# A minibinder for a DUF2384 protein, replacement by replacement

Let us begin with the surface the binder came to cover: a mostly helical face of a DUF2384 domain-containing protein from Alphaproteobacteria, where hydrophobic side chains lay among charged and polar ones.

The target sequence: MATALPDRAADQGRVLSEAIARVAGCWKLTNEQLGAILGLSPATASRLRSGGFRLDRSSKAFELGQYLVRLFRSLDALMGSDDLASISWLRTANLDLDGRPIDLIRTVRGLNDVADYVDDHRAQI

The starting minibinder, 66 residues long: MDRRDRLFRLIFAFIYYSKIIGIVPDRYDEIQEKIVRVLNFDDPSDEEYEELVELLEDFIDEAEEQ

The two are predicted to dock like this:
Amino acid sequence: MATALPDRAADQGRVLSEAIARVAGCWKLTNEQLGAILGLSPATASRLRSGGFRLDRSSKAFELGQYLVRLFRSLDALMGSDDLASISWLRTANLDLDGRPIDLIRTVRGLNDVADYVDDHRAQI
Amino acid sequence: MDRRDRLFRLIFAFIYYSKIIGIVPDRYDEIQEKIVRVLNFDDPSDEEYEELVELLEDFIDEAEEQ
Repeated sequence: MATALPDRAADQGRVLSEAIARVAGCWKLTNEQLGAILGLSPATASRLRSGGFRLDRSSKAFELGQYLVRLFRSLDALMGSDDLASISWLRTANLDLDGRPIDLIRTVRGLNDVADYVDDHRAQI
Repeated sequence: MDRRDRLFRLIFAFIYYSKIIGIVPDRYDEIQEKIVRVLNFDDPSDEEYEELVELLEDFIDEAEEQ
């Protein structure tokens, strides 16, 4: 009962932070890569993955994390949940995107562009 | 794929539809609370796990119908 007092912003931050940690594991992201994607230092990314840091619902990193989860979901569906296929796709230069997706998602514009691209290719199935 | 991997893939879709698309299920707060409990506070029984999966799958199926 005492632990049932709702803090919806904190719950959302916890859920998203755990989801991001799972994505980083599945895609074999380094702390530097994860940090660059979220706008966090590698040290903070390490703490996020270990449960020692929780994203604040109002932060830019929270918003970027939502889009990272969106990208994971779309790519995972496209690749039939084959993590190695997803990893390879991220690290292969893509002529339509003009770069490697793993590099492009380090910027807000690139993350949105890559996520939109994958969603568009899911729709063609 | 183990139970936790399957659950996270459902959570990913939940985050997408509820936060990015903006389709909020009637039972949003209940689903969110159950996710937090499974992830961090309690080890779920088989029944608790399957209940959460069913809730997530039902929501996602409805959301994917548009």

All the structures and changes in binding I describe were predicted, not measured. Each design was made from, and compared with, the best one so far, which I call the parent sequence.

## p.Lys19Ile

With p.Lys19Ile in place, the target was predicted to be engaged better than by the starting sequence. The start had no reliable placement on the target; now Ile19, in binder helix 1, rested against target Phe62 and Gln66. A hydrophobic side chain probably suited that aromatic ring better than a charged one. This became the parent sequence.

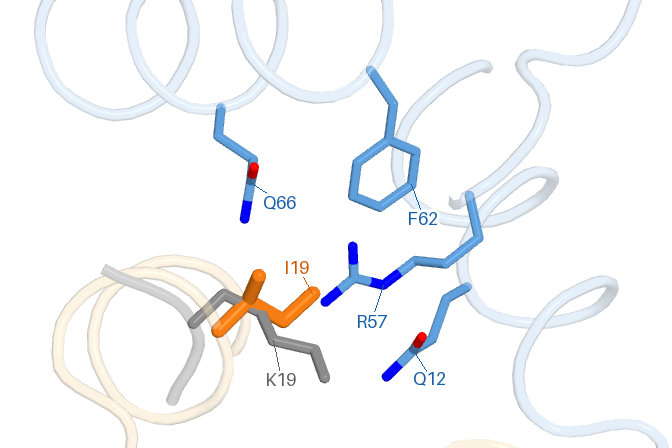
Here is p.Lys19Ile, old side chain gray and new orange, with target Gln12, Arg57, Phe62 and Gln66 in blue. Only one of the repeated predictions is pictured each time, with dashes for its possible hydrogen bonds; some don't hold up in repeat predictions, and the text doesn't count them.

## p.Asp29Leu

Predicted binding strength for p.Asp29Leu was lower than for the parent sequence. Asp29, in binder helix 2, had formed a salt bridge with target Arg8. Leucine offered no charge to pair with it, and the binder lost its defined position.

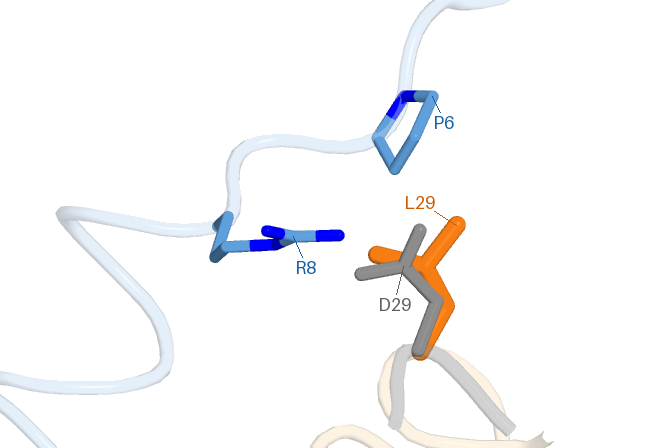
We see p.Asp29Leu laid onto the earlier pose, beside target Pro6 and Arg8.

## p.Asp29Asn

The p.Asp29Asn replacement compromised computed affinity, again leaving the placement uncertain. Notice that asparagine kept roughly the size and shape of aspartate, which suggested that the negative charge facing target Arg8 was what mattered.

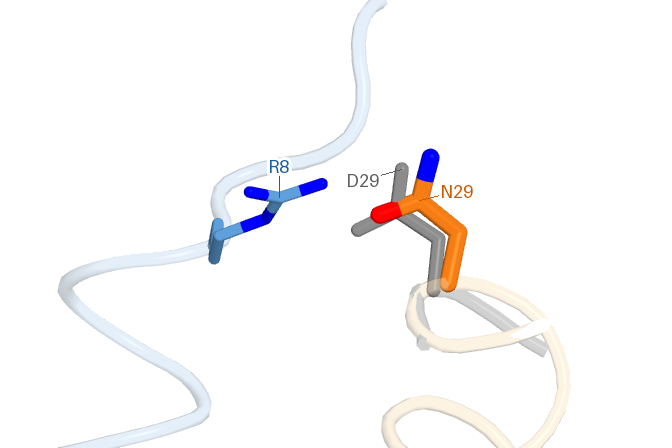
This overlays p.Asp29Asn on the earlier pose, near target Arg8.

## p.Val36Tyr

With p.Val36Tyr, the modelled binder engaged the target worse than the parent sequence did. Val36, in binder helix 2, had nestled against target Asp11 and Arg14. With tyrosine, no convincing complex emerged, perhaps because the ring needed more room.

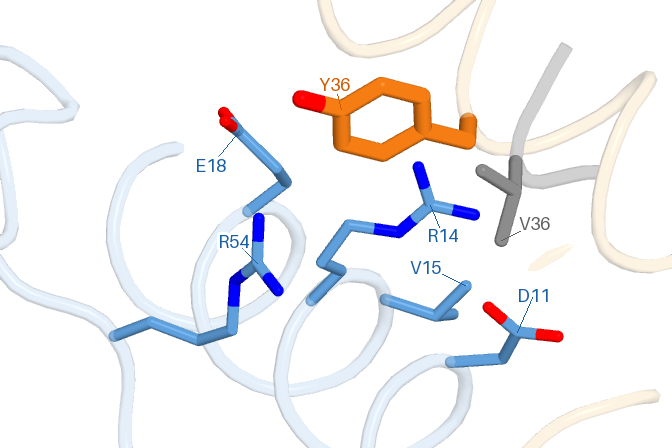
Target Asp11, Arg14, Val15 and Glu18 appear around p.Val36Tyr.

## p.Phe8Met, p.Arg9Trp and p.Tyr17Ala

Expected binding strength with p.Phe8Met, p.Arg9Trp and p.Tyr17Ala was far below that of the parent sequence. In binder helix 1, Phe8 had leaned on target Arg22, and Tyr17 had grazed target Arg73. Binder Arg9, although near the like-charged Arg22, had formed a salt bridge with target Asp76. The variant could not be placed reliably, and I cannot blame any one replacement.

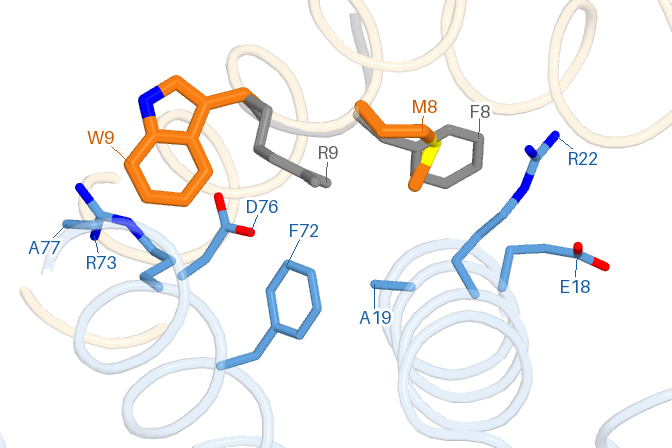
Here are p.Arg9Trp and p.Phe8Met, with target residues including Ala19, Arg22 and Asp76.

## p.Arg4Glu

The p.Arg4Glu replacement boosted predicted affinity. Arg4, in binder helix 1, had held a positive charge close to target Arg22; glutamate lay against that arginine and formed a salt bridge. Turning repulsion into attraction apparently outweighed a lost contact between binder Asn40 and target Arg14. The replacement was carried forward.

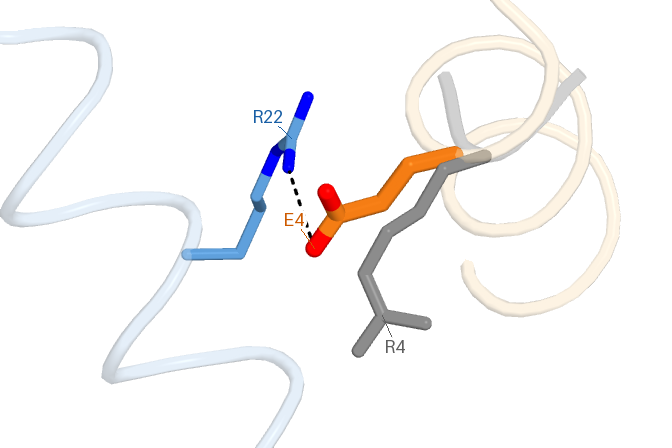
We see p.Arg4Glu next to target Arg22.

## p.Glu30Lys

With p.Glu30Lys in place, predicted engagement was far better than for the parent sequence. Neither side chain at this helix 2 position touched the target steadily, so the contacts did not explain the gain. Altered electrostatics within the acidic binder was one possibility. This replacement, too, was kept.

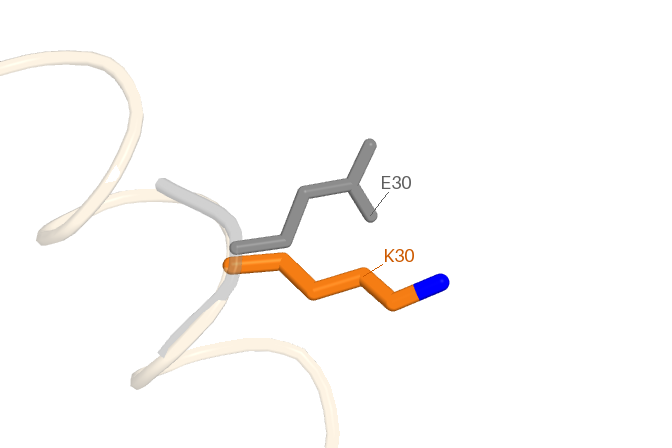
This is p.Glu30Lys, with no target residue near enough to draw.

## p.Ala13Trp

Computed binding strength for p.Ala13Trp was far lower than for the parent sequence. The small methyl group of Ala13, in binder helix 1, had sat against target Arg73. Tryptophan left no dependable binding arrangement, plausibly because its bulk held the surfaces apart.

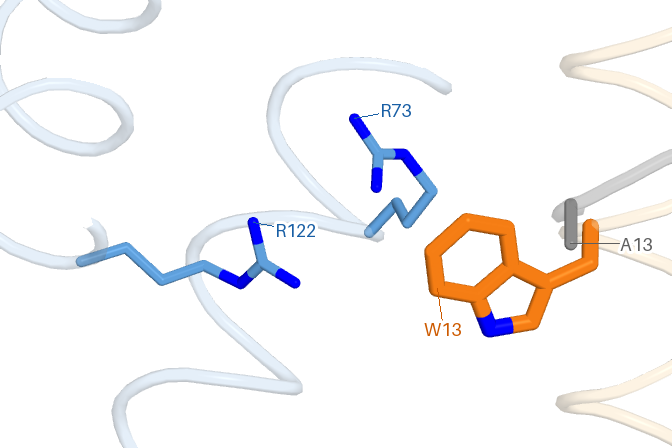
Target Arg73 and Arg122 accompany p.Ala13Trp.

## p.Ile20Val, p.Gln32His and p.Glu64Leu

Together, p.Ile20Val, p.Gln32His and p.Glu64Leu severely compromised predicted affinity. Each binder helix carried one change. Ile20 had contacted target Gln66, while Glu64 had only brushed target Arg73. Binder Gln32 had hydrogen-bonded to the backbone of target Arg8 and lain against Asp11 and Gln12. The variant had no trustworthy placement, and the three effects could not be separated.

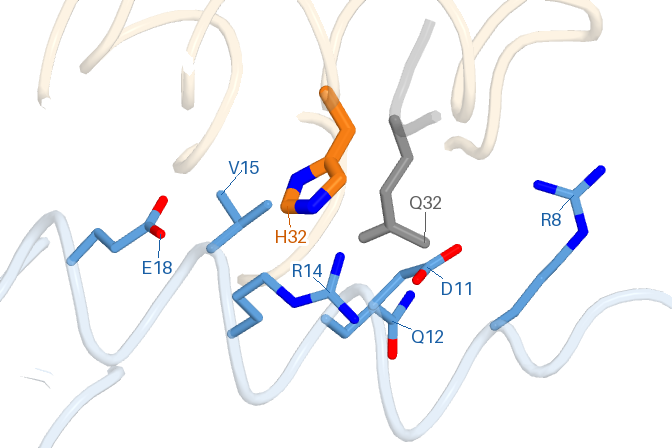
Here is p.Gln32His, with target residues including Arg8, Asp11 and Gln12.

## p.Ala13Gly

With p.Ala13Gly, the target was predicted to be engaged about as well as by the parent sequence. Removing the methyl group left only a glancing touch on target Arg73, so that packing seemed to contribute little. The parent sequence retained alanine.

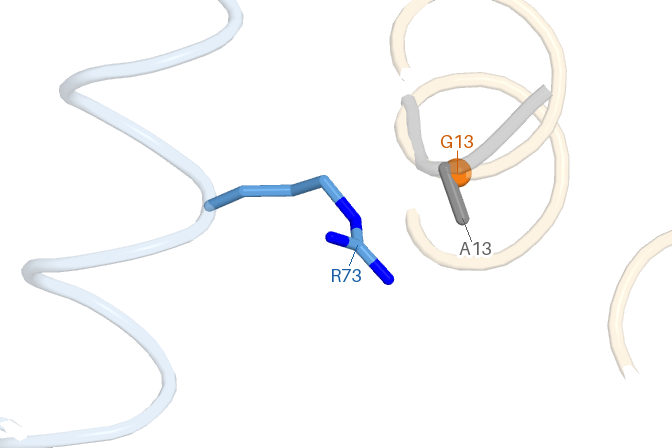
We see p.Ala13Gly beside target Arg73.

## p.Asp29Ala

Modelled binding strength for p.Asp29Ala fell far below that of the parent sequence. The salt bridge to target Arg8 vanished, and alanine made no lasting contact. Elsewhere, binder Val24 reached Arg8, and binder Gln32 gained contact with target Val15 and a hydrogen bond to the Asp11 backbone. But binder Phe8, Phe12 and Tyr16 lost their packing against target Ala19, Val69 and Arg70, respectively. The bridge may therefore have helped seat the whole interface.

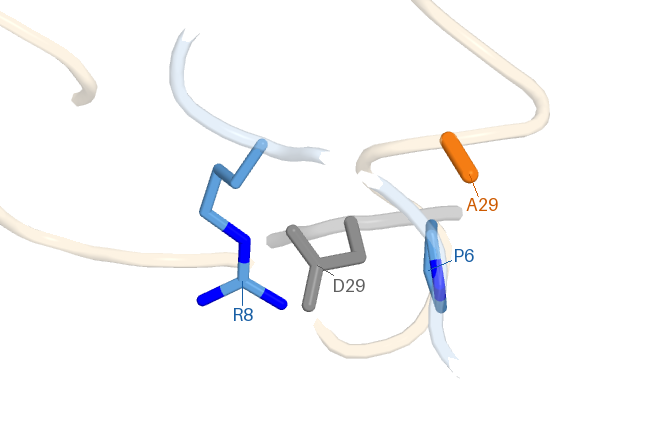
Target Pro6 and Arg8 are drawn with p.Asp29Ala.

## p.Gln32Tyr

The p.Gln32Tyr replacement sharply reduced expected affinity. Tyrosine still touched target Asp11 and Gln12 and added Val15, but gave up the hydrogen bond to the Arg8 backbone. Binder Arg9 gained packing against target Ser81, while binder Glu4, Phe8 and Tyr16 lost theirs against target Arg22, Ala19 and Arg70. The added contacts apparently could not repay those losses.

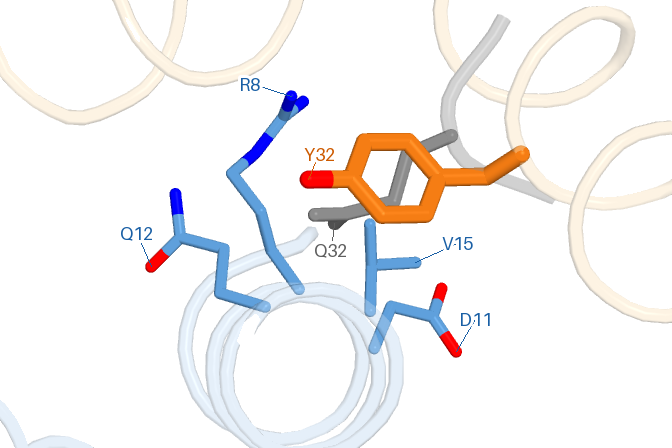
Here is p.Gln32Tyr among target Arg8, Asp11, Gln12 and Val15.

## p.Asp29Arg

With p.Asp29Arg in place, computed engagement was far worse than for the parent sequence. A positive side chain replaced the acidic partner of target Arg8, presumably exchanging attraction for repulsion, and the binder found no clear position.

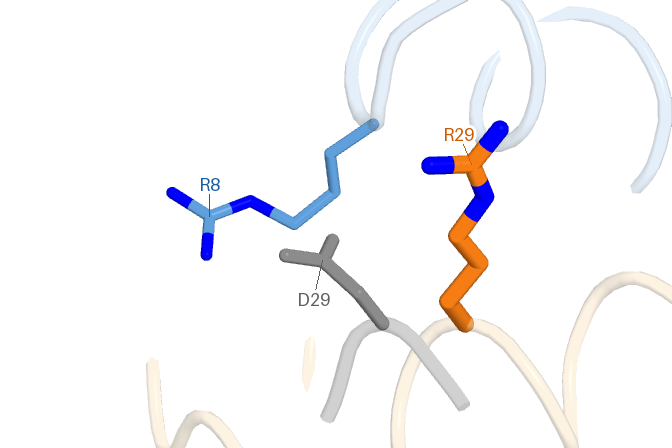
This lays p.Asp29Arg onto the earlier pose, by target Arg8.

## p.Ile15Lys

Predicted binding strength for p.Ile15Lys was far lower than for the parent sequence. Ile15, in binder helix 1, had fitted against target Val15, Leu16 and Val69, all hydrophobic. Lysine yielded no credible complex, probably because burying a charge there was too costly.

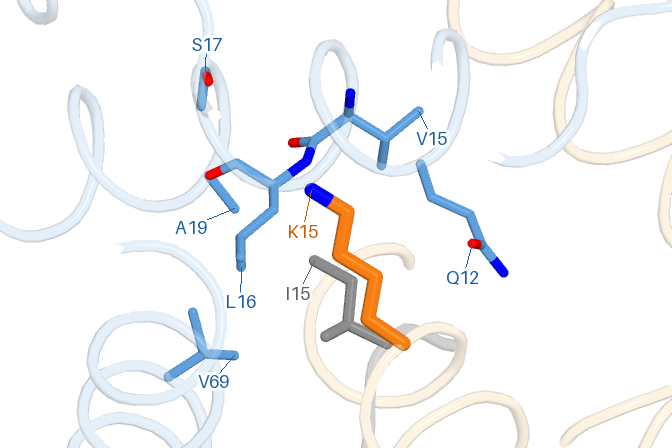
We see p.Ile15Lys overlaid on the earlier pose, near target Val15, Leu16 and Val69.

## p.Ile35Met

The p.Ile35Met replacement greatly compromised modelled affinity. Both side chains, in binder helix 2, contacted target Val15, so the contacts left the drop unexplained. Perhaps branched isoleucine fitted more snugly than flexible methionine.

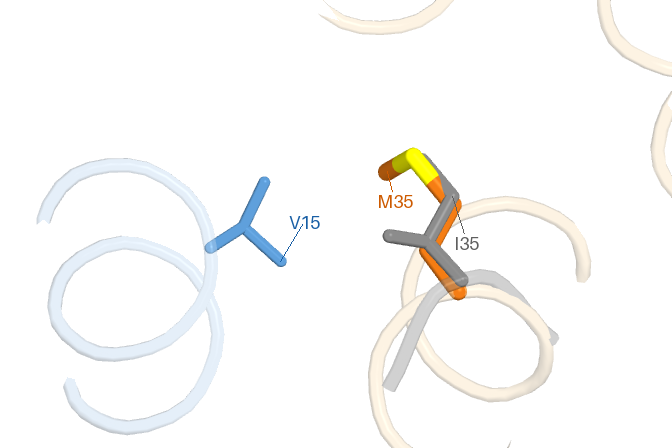
Target Val15 appears beside p.Ile35Met.

## p.Gln32Phe

With p.Gln32Phe, the target was expected to be engaged far worse than by the parent sequence. Like tyrosine, phenylalanine lay against target Asp11, Gln12 and Val15 without hydrogen-bonding to the Arg8 backbone, and binder Phe8 again parted from target Ala19. Both results suggested that this site preferred glutamine's slender amide to a ring.

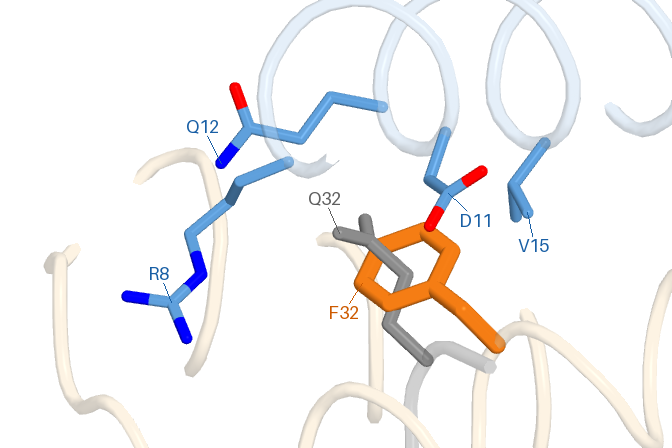
Here is p.Gln32Phe with target Arg8, Asp11, Gln12 and Val15.

## p.Ala13Phe

Computed binding strength for p.Ala13Phe lay far below that of the parent sequence. Alanine had fitted against target Arg73, whereas phenylalanine left the binder's placement unresolved. With glycine tolerated and both aromatics disfavored, limited space was the likeliest explanation.

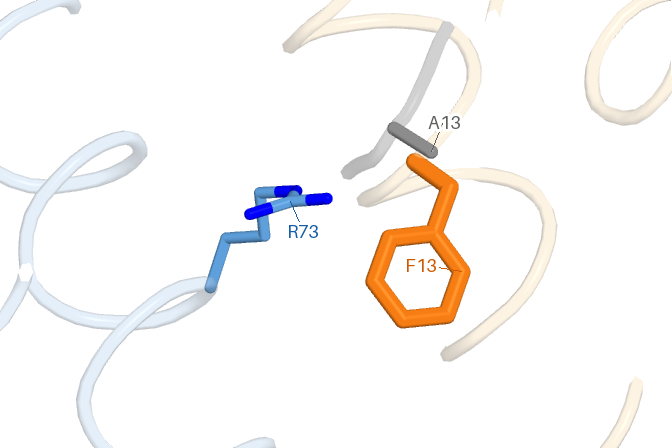
We see p.Ala13Phe next to target Arg73.

## p.Glu33Arg, p.Asn40Ser and p.Ser45Pro

Together, p.Glu33Arg, p.Asn40Ser and p.Ser45Pro boosted predicted affinity. In binder helix 2, Glu33 had rested on target Pro6, whereas Arg33 formed salt bridges with target Asp7 and Asp11. Binder position 40 only skimmed target Arg14 before and after, and loop position 45 had no steady contact either way. The new bridges offered a plausible explanation, but no design isolated them. All three replacements were kept.

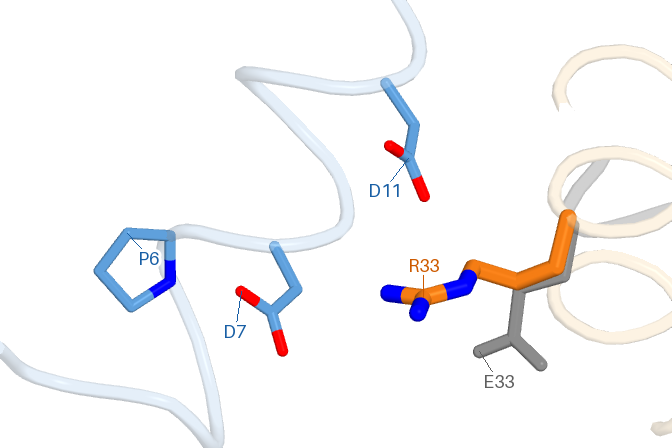
Target Pro6, Asp7 and Asp11 are shown with p.Glu33Arg.

## What this target wanted from a binder

That last design was the best overall, combining p.Arg4Glu, p.Lys19Ile, p.Glu30Lys, p.Glu33Arg, p.Asn40Ser and p.Ser45Pro. Its predicted binding was far better than that of the start, and its interface was modelled with confidence.

The final sequence: MDREDRLFRLIFAFIYYSIIIGIVPDRYDKIQRKIVRVLSFDDPPDEEYEELVELLEDFIDEAEEQ

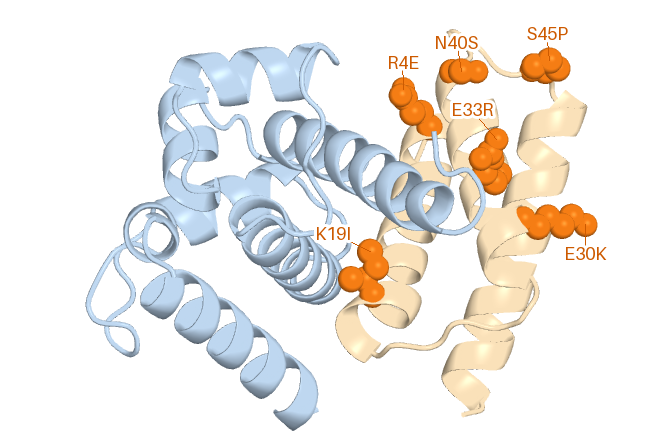
The whole final complex shows the target in pale blue, the binder in pale orange and the changed side chains as orange spheres.

So what did the predictions favor? First, a hydrophobic face on binder helix 1: Phe8 and Phe12 around target Ala19 and Arg22, Ile15 on target Val15, Leu16 and Val69, and Tyr16 along target Arg70 and Arg73. Binder Ile19 and Ile20 extended this face to target Phe62 and Gln66. Helix 2 added branched side chains, Ile35 on target Val15 and Val36 against target Asp11 and Arg14.

Second, they favored matched polar partners around that core: acids at binder positions 4 and 29 for target Arg22 and Arg8, and glutamine at 32 for the target backbone. Binder Arg9 faced target Asp76, and binder Arg33 faced target Asp7 and Asp11, although neither was tested alone. Lysine at binder position 30 was strongly favored without any steady contact.

Finally, the predictions argued against aromatic bulk at binder positions 13, 32 and 36, lysine at 15 or 19, methionine at 35, and removing or reversing the negative charge at 29.